The target was a bacterial GrpB family protein: MLSYDSFGPSRPVVLVPYRAAWREEFAELAQRIRAVVGPAVTRIDHIGSTAVPGLRAKDVIDVQLTVPELPAAATRLQPLWAAGFQQGRSWQYDVYHPLPADSPELRKLYMREPAGERRVHMHIREAGRFNARYALLFRDYLRANAPARAEYELLKRRAAGLFPASIDGYLYLKEPVFHLVYQAAALWAEQVSWQLPPADA

The starting antibody Fv, numbered sequentially along each chain, was: VH: EVQLQQSGGELAKPGASVKMSCKSSGYVDPLSYFHWAKQAAGAGLEWIGYISPESGNTAYNAAFKGKATLAADKSSSTAYMAAAALTSEDSAVYYCARDYVNRIAYWGQGTTLTVSS VL: DVLMTQAPLTLPVSLGDQASISCRSSQALSDDDGNTALEWYLQKPGQSPALLIYKVSERDSGVPDRFSGSGSGTDFTLKISRVEAEDLGVYYCFQDTFGKLTFGGGTKLEIK

All structures and outcomes here are computational predictions, with no experimental test behind them.

## Variant 1

VL Asp33→Asn, Val56→Ile and Leu101→Ala together gave a predicted loss against the starting design. VL Asn33 kept the hydrogen bonds to target Tyr110 and His121, and VL position 56 made no lasting contact either way. VL Ala101, however, no longer reached target Arg89, which also lost its packing with VH Tyr33 and His35. A looser fit around that arginine may explain the result.

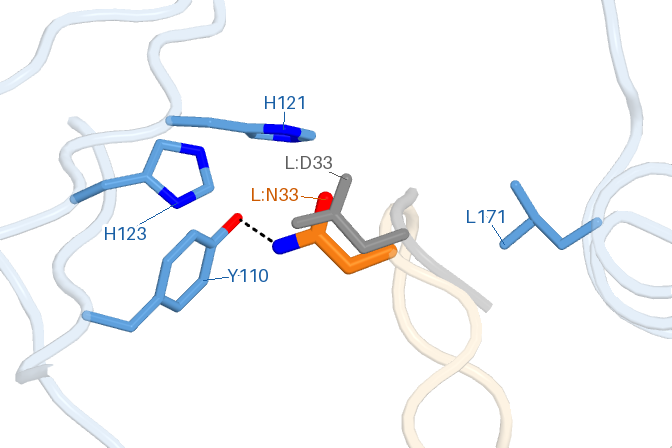
VL Asp33→Asn near target Tyr110 and His121, with the old side chain gray, the new one orange and target residues blue. Dashes in these pictures mark polar contacts in a single prediction; the text follows the consensus of the predictions, so the two can differ.

## Variant 2

With VH Tyr100→Leu and VL Phe98→Asp, the design was inferior by the score. VL Phe98 had lain across target residues 86–88 and 110–112, whereas aspartate made only a salt bridge to Arg112. VH Leu100 lost the tyrosine's contact with target Trp91. One new charge pair apparently could not replace the packing lost at both sites.

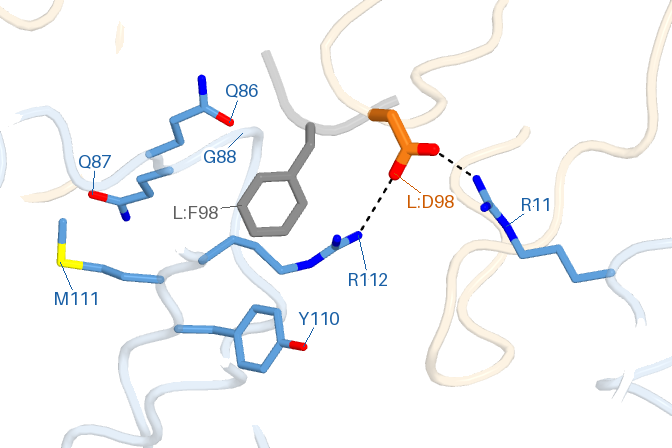
VL Phe98→Asp beside target Gln86, Tyr110 and Arg112.

## Variant 3

Combining VH Leu31→Arg, VH Asn102→Leu and VL Ala37→Tyr produced a large predicted loss. VH Leu31 had nestled among target Pro71, Trp91, Arg107 and Leu109. Arginine brought a positive charge close to Arg107, probably causing repulsion, and that residue's salt bridge with VH Asp29 disappeared. VH Leu102 also gave up a hydrogen bond to the target Trp91 backbone, although VL Tyr37 gained one to Gln92.

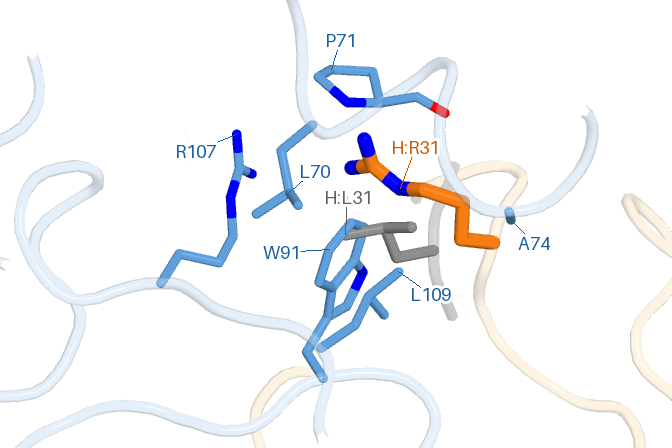
VH Leu31→Arg among target Pro71, Trp91, Arg107 and Leu109.

## Variant 4

The variant carrying VH His35→Gln, VH Val101→Phe and VL Phe98→Ser was expected to be a weaker binder. VL Ser98 only grazed target Gln86, leaving most of the phenylalanine's footprint uncovered. VH Gln35 drew back from target Arg89, while VH Phe101 traded Trp91 for Ala101 and Asp102 of the target. The small, polar serine was a plausible contributor.

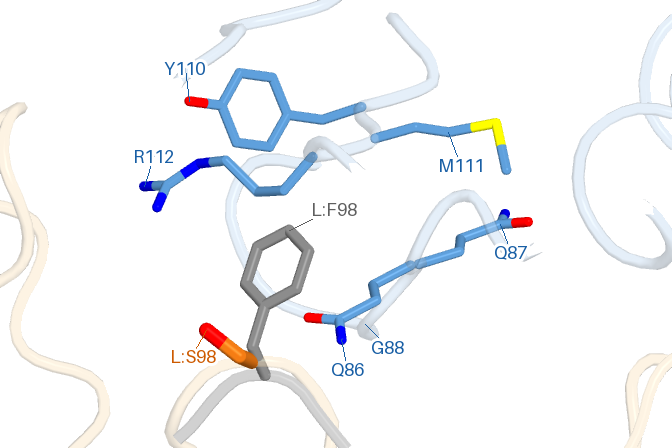
VL Phe98→Ser near target Gln86, Gly88 and Arg112.

## Variant 5

VH Tyr33→Arg, VH Tyr50→Trp and VL Ser30→Gly proved inferior by the score. VH Arg33 bonded to the target Gly88 backbone but lost Gln87 and Arg89. VH Trp50 still touched target Trp81 but dropped the tyrosine's hydrogen bonds to the Gln87 and Gly88 backbone. VL Gly30, having no side chain, lost the bond to target Asp168. Each change therefore sacrificed a polar contact.

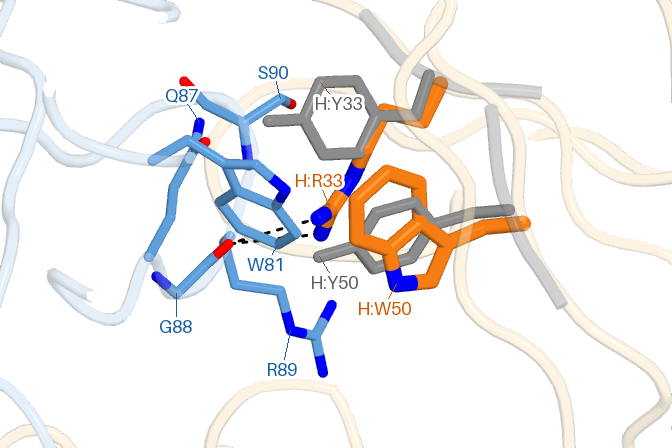
VH Tyr33→Arg and Tyr50→Trp by target Trp81, Gln87, Gly88 and Arg89.

## Variant 6

VH Val101→Asn and Ile104→Val left the score essentially unchanged, so the starting design remained the running best. VH Asn101 kept target Tyr93 but not Trp91, and VH Val104 lost an already marginal contact with target Arg89. Neither original side chain appeared essential.

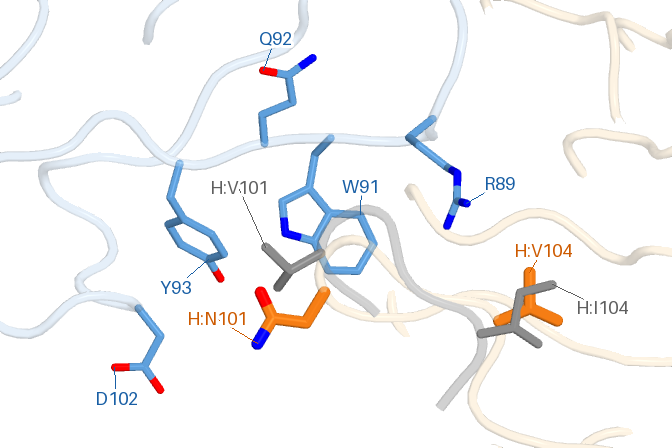
VH Val101→Asn and Ile104→Val near target Arg89, Trp91 and Tyr93.

## Variant 7

VH Tyr33→Phe, VL Ser30→Asn and VL Ala37→Ser yielded a predicted gain, and all three entered the running best. VH Phe33 lacked the hydroxyl that had bonded to target Gln87, but its ring lay along Gln87, Gly88 and Arg89, and VH Asn57 now supplied a bond to Gln87. VL Asn30 preserved the hydrogen bonds to target Arg11 and Asp168 while adding packing against Arg11 and Ile167. VL Ser37 stayed peripheral. Extra packing with polar partners still satisfied may account for the gain.

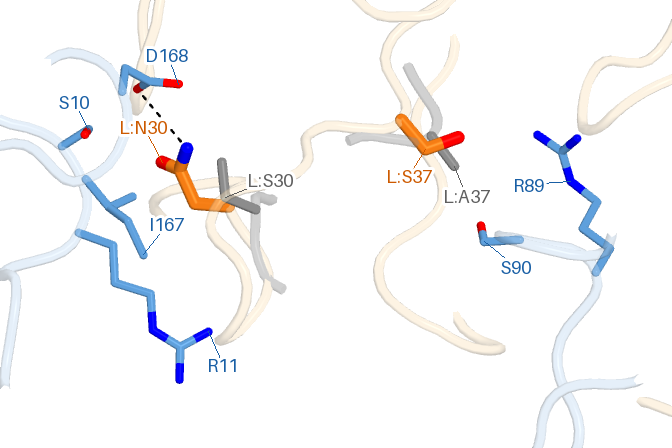
VL Ser30→Asn and Ala37→Ser with target Arg11, Arg89, Ile167 and Asp168.

## Variant 8

After VH Phe33→Leu and VL Ser37→Asp, the design was expected to be a much weaker binder than the running best. VH Leu33 retained target Arg89 but lost Gln87 and Gly88, suggesting that a flat ring suited this loop better than a branched side chain. VL Asp37 only brushed target Arg89 and formed no salt bridge.

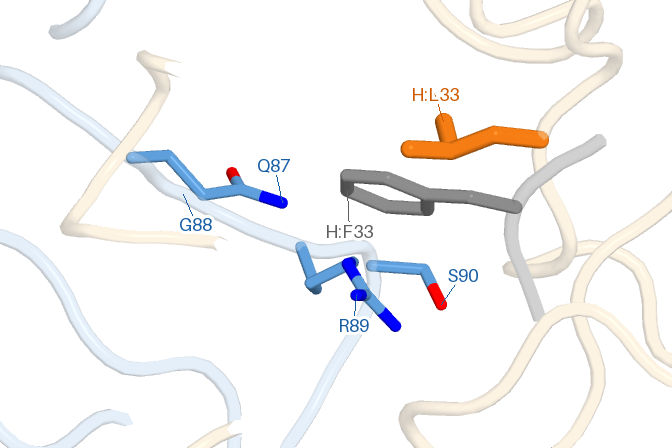
VH Phe33→Leu beside target Gln87, Gly88 and Arg89.

## Variant 9

Three changes in CDR-H2, VH Ser55→Asp, Asn57→Asp and Thr58→Asn, brought a large predicted loss. The complex could not be modelled reliably, leaving the new contacts unknown. VH Asn57 had rested on target Trp81 and bonded to Gln87, and that uncharged patch may have been a poor home for two carboxylates.

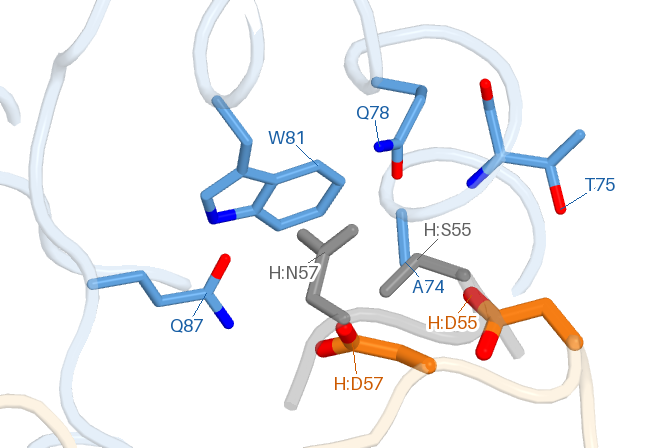
VH Ser55→Asp and Asn57→Asp near target Gln78, Trp81 and Gln87.

## Variant 10

The score rated VH Ser32→Tyr, VH Thr58→Ser and VL Asn35→Ser inferior to the running best. VH Tyr32 added packing against target Ser90 and Trp91, but VL Ser35 lost Trp91, and VH position 58 remained marginal. Nearby, VH Asp29, Leu31 and Phe33 rearranged their contacts. With gains and losses mixed, the contacts offered no clear explanation.

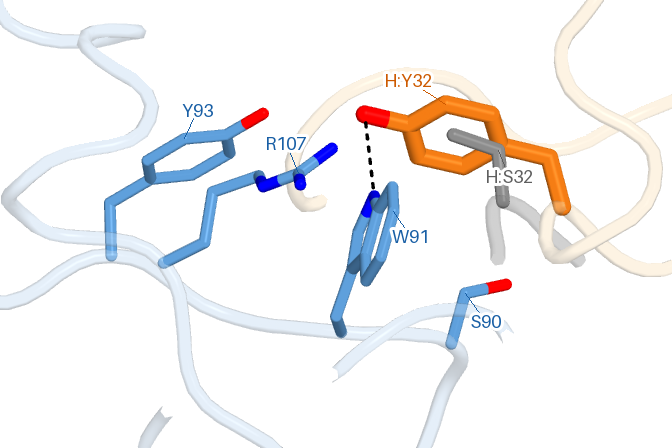
VH Ser32→Tyr beside target Ser90, Trp91 and Arg107.

## Variant 11

VH Asn57→Asp, VL Asp32→Leu and VL Glu39→His made a design far inferior by the score. Its position on the target was too uncertain to read contacts from. The changes removed acids that had paired with target Arg119 (VL Asp32) and Arg89 (VL Glu39), a likely cost on this basic surface. VH Asp57, shared with variant 9, may also have contributed.

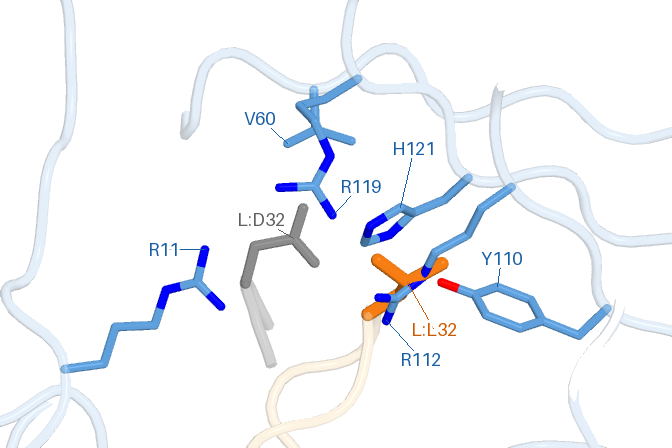
VL Asp32→Leu near target Arg119 and His121, with the variant superimposed on the earlier design's pose.

## Variant 12

VH Val101→Ala with VL Asn35→Asp was superior by the score and became the running best. The smaller VH Ala101 settled against target Trp91 in place of Tyr93, Ala101 and Asp102, and VH Asp29 and Leu31 regained Trp91 too. VL Asp35 left that tryptophan and only skimmed target Gln92. A closer VH fit around Trp91 may have helped, though neither change was tested alone.

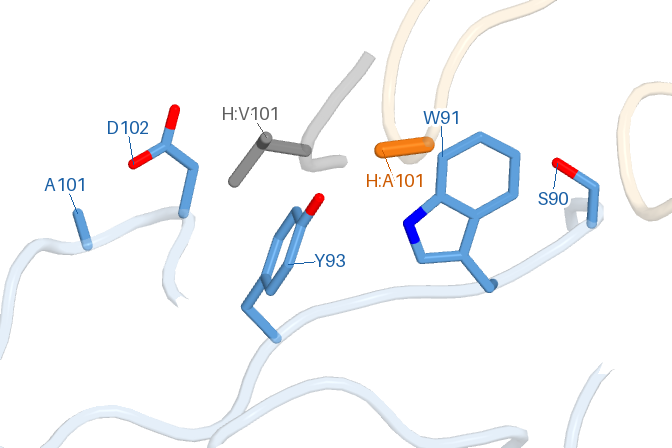
VH Val101→Ala near target Trp91, Tyr93 and Asp102.

## Variant 13

VH Ser32→Val, VL Asp32→Arg and VL Phe98→Tyr resulted in a large predicted loss. VL Asp32 had formed salt bridges with target Arg112 and Arg119 and hydrogen bonds with Lys58 and His121. Arginine kept none of these, plausibly because it was repelled by that positive cluster. VL Tyr98 held only target Gln86 and Arg112, while VH Val32 gained packing against target Trp91.

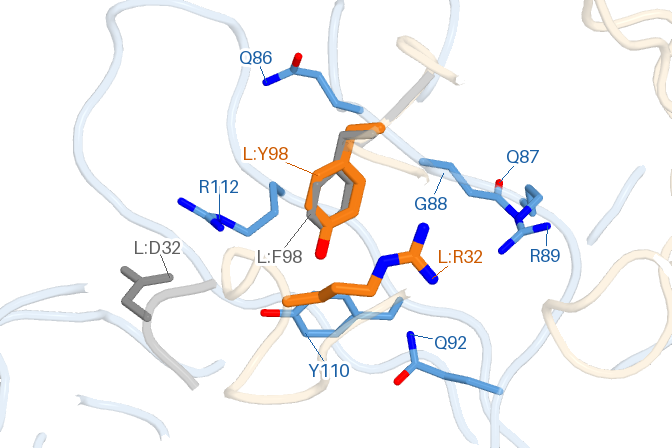
VL Asp32→Arg and Phe98→Tyr near target Gln86, Arg89, Tyr110 and Arg112, with the old binder superimposed on the new pose.

## Variant 14

A weaker binder was expected from VH Ser55→Phe and Tyr100→Asn. VH Phe55 exchanged target Gln78 for Ala74, Thr75 and Trp81, and VH Asn100 still touched target Trp91. The contacts alone did not explain the loss, although an amide would probably cover a tryptophan less well than an aromatic ring.

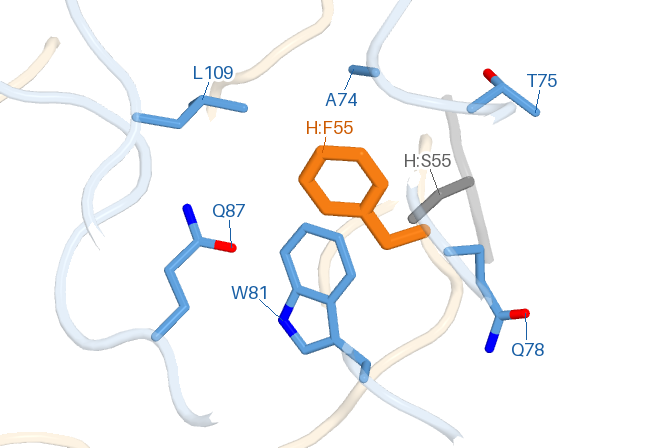
VH Ser55→Phe by target Ala74, Thr75, Gln78 and Trp81.

## Variant 15

Pairing VH Ser55→Tyr with VH Asp99→Phe led to a large predicted loss. VH Tyr55 spread over target Ala74, Thr75, Gln78 and Trp81, but neighboring VH Glu54 lost its backbone bond to Thr75. VH Phe99 replaced a hydrogen bond to target Ser90 with packing, and VH Tyr100 and Ala101 both left Trp91. The added bulk may have displaced useful contacts.

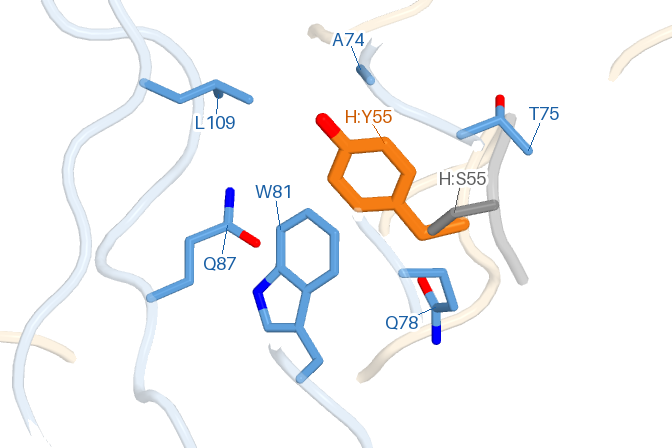
VH Ser55→Tyr by target Ala74, Thr75, Gln78 and Trp81.

## Variant 16

With VH Leu31→Val and VL Gly99→Val, the design was expected to be a far weaker binder. The shorter VH Val31 touched target Ala74 and Trp91 but no longer Pro71 or Leu109, suggesting that leucine's reach mattered. VL Val99 added no real contact and may have strained a loop that relied on glycine's flexibility. VL Asp33 also ended up near the like-charged target Asp62.

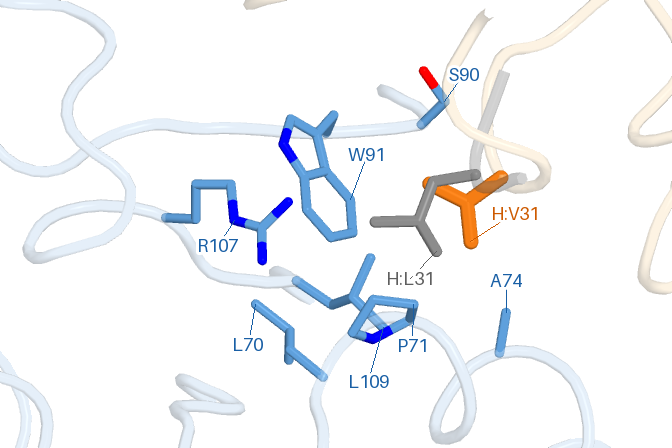
VH Leu31→Val among target Pro71, Ala74, Trp91 and Leu109.

## Variant 17

VH Thr58→Tyr, VL Ser37→Pro and VL Phe98→Leu gave a predicted gain, and all were kept. VH Tyr58 packed against target Trp81, which threonine had only grazed. VL Leu98 held target Gln86 and Arg112 with a smaller footprint than phenylalanine, so broad coverage there was evidently not essential. VL Pro37 remained peripheral but may have reshaped CDR-L1, where VL Asp32 gained a salt bridge to target Lys58 and VL Asp31 a backbone bond to Arg119.

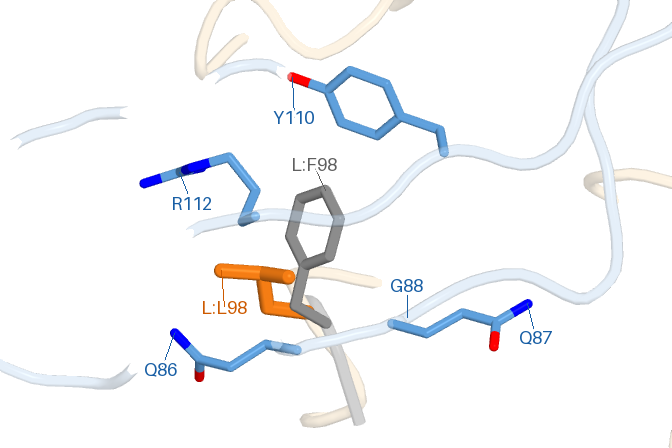
VL Phe98→Leu near target Gln86, Tyr110 and Arg112.

## What the predictions favor

Variant 17 was the best overall, far superior to the start by the score, with a confidently modelled interface. It carried VH Tyr33→Phe, Thr58→Tyr and Val101→Ala, plus VL Ser30→Asn, Asn35→Asp, Ala37→Pro and Phe98→Leu.

Its sequence was: VH: EVQLQQSGGELAKPGASVKMSCKSSGYVDPLSFFHWAKQAAGAGLEWIGYISPESGNYAYNAAFKGKATLAADKSSSTAYMAAAALTSEDSAVYYCARDYANRIAYWGQGTTLTVSS VL: DVLMTQAPLTLPVSLGDQASISCRSSQALNDDDGDTPLEWYLQKPGQSPALLIYKVSERDSGVPDRFSGSGSGTDFTLKISRVEAEDLGVYYCFQDTLGKLTFGGGTKLEIK

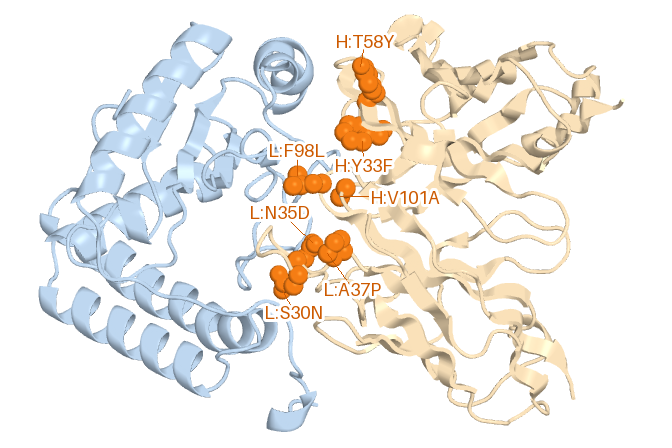
The final complex, with the target pale blue, the binder pale orange and side chains differing from the start as orange spheres.

Because changes came in groups, preferences at single positions remain inferences. The predictions favor an acidic CDR-L1: VL Asp31, Asp32 and Asp33 faced target Arg11, Lys58, Arg112 and Arg119, and VL Asp35 paired with Arg89. They also favor close packing around target Trp91, using leucine at VH 31, tyrosine at VH 100 and a small residue at VH 101. Aromatic rings suited VH 33, beside target Arg89, and VH 58, against Trp81, while leucine or phenylalanine suited VL 98. Hydrogen bonds from VH Tyr50 and Asn57 to target Gln87, VH Asp99 to Ser90 and VL Asn30 to Asp168 completed the main contacts.

The predictions argue against arginine at VH 31 or VL 32, aspartate at VH 57, bulky rings at VH 55 and small polar residues at VL 98.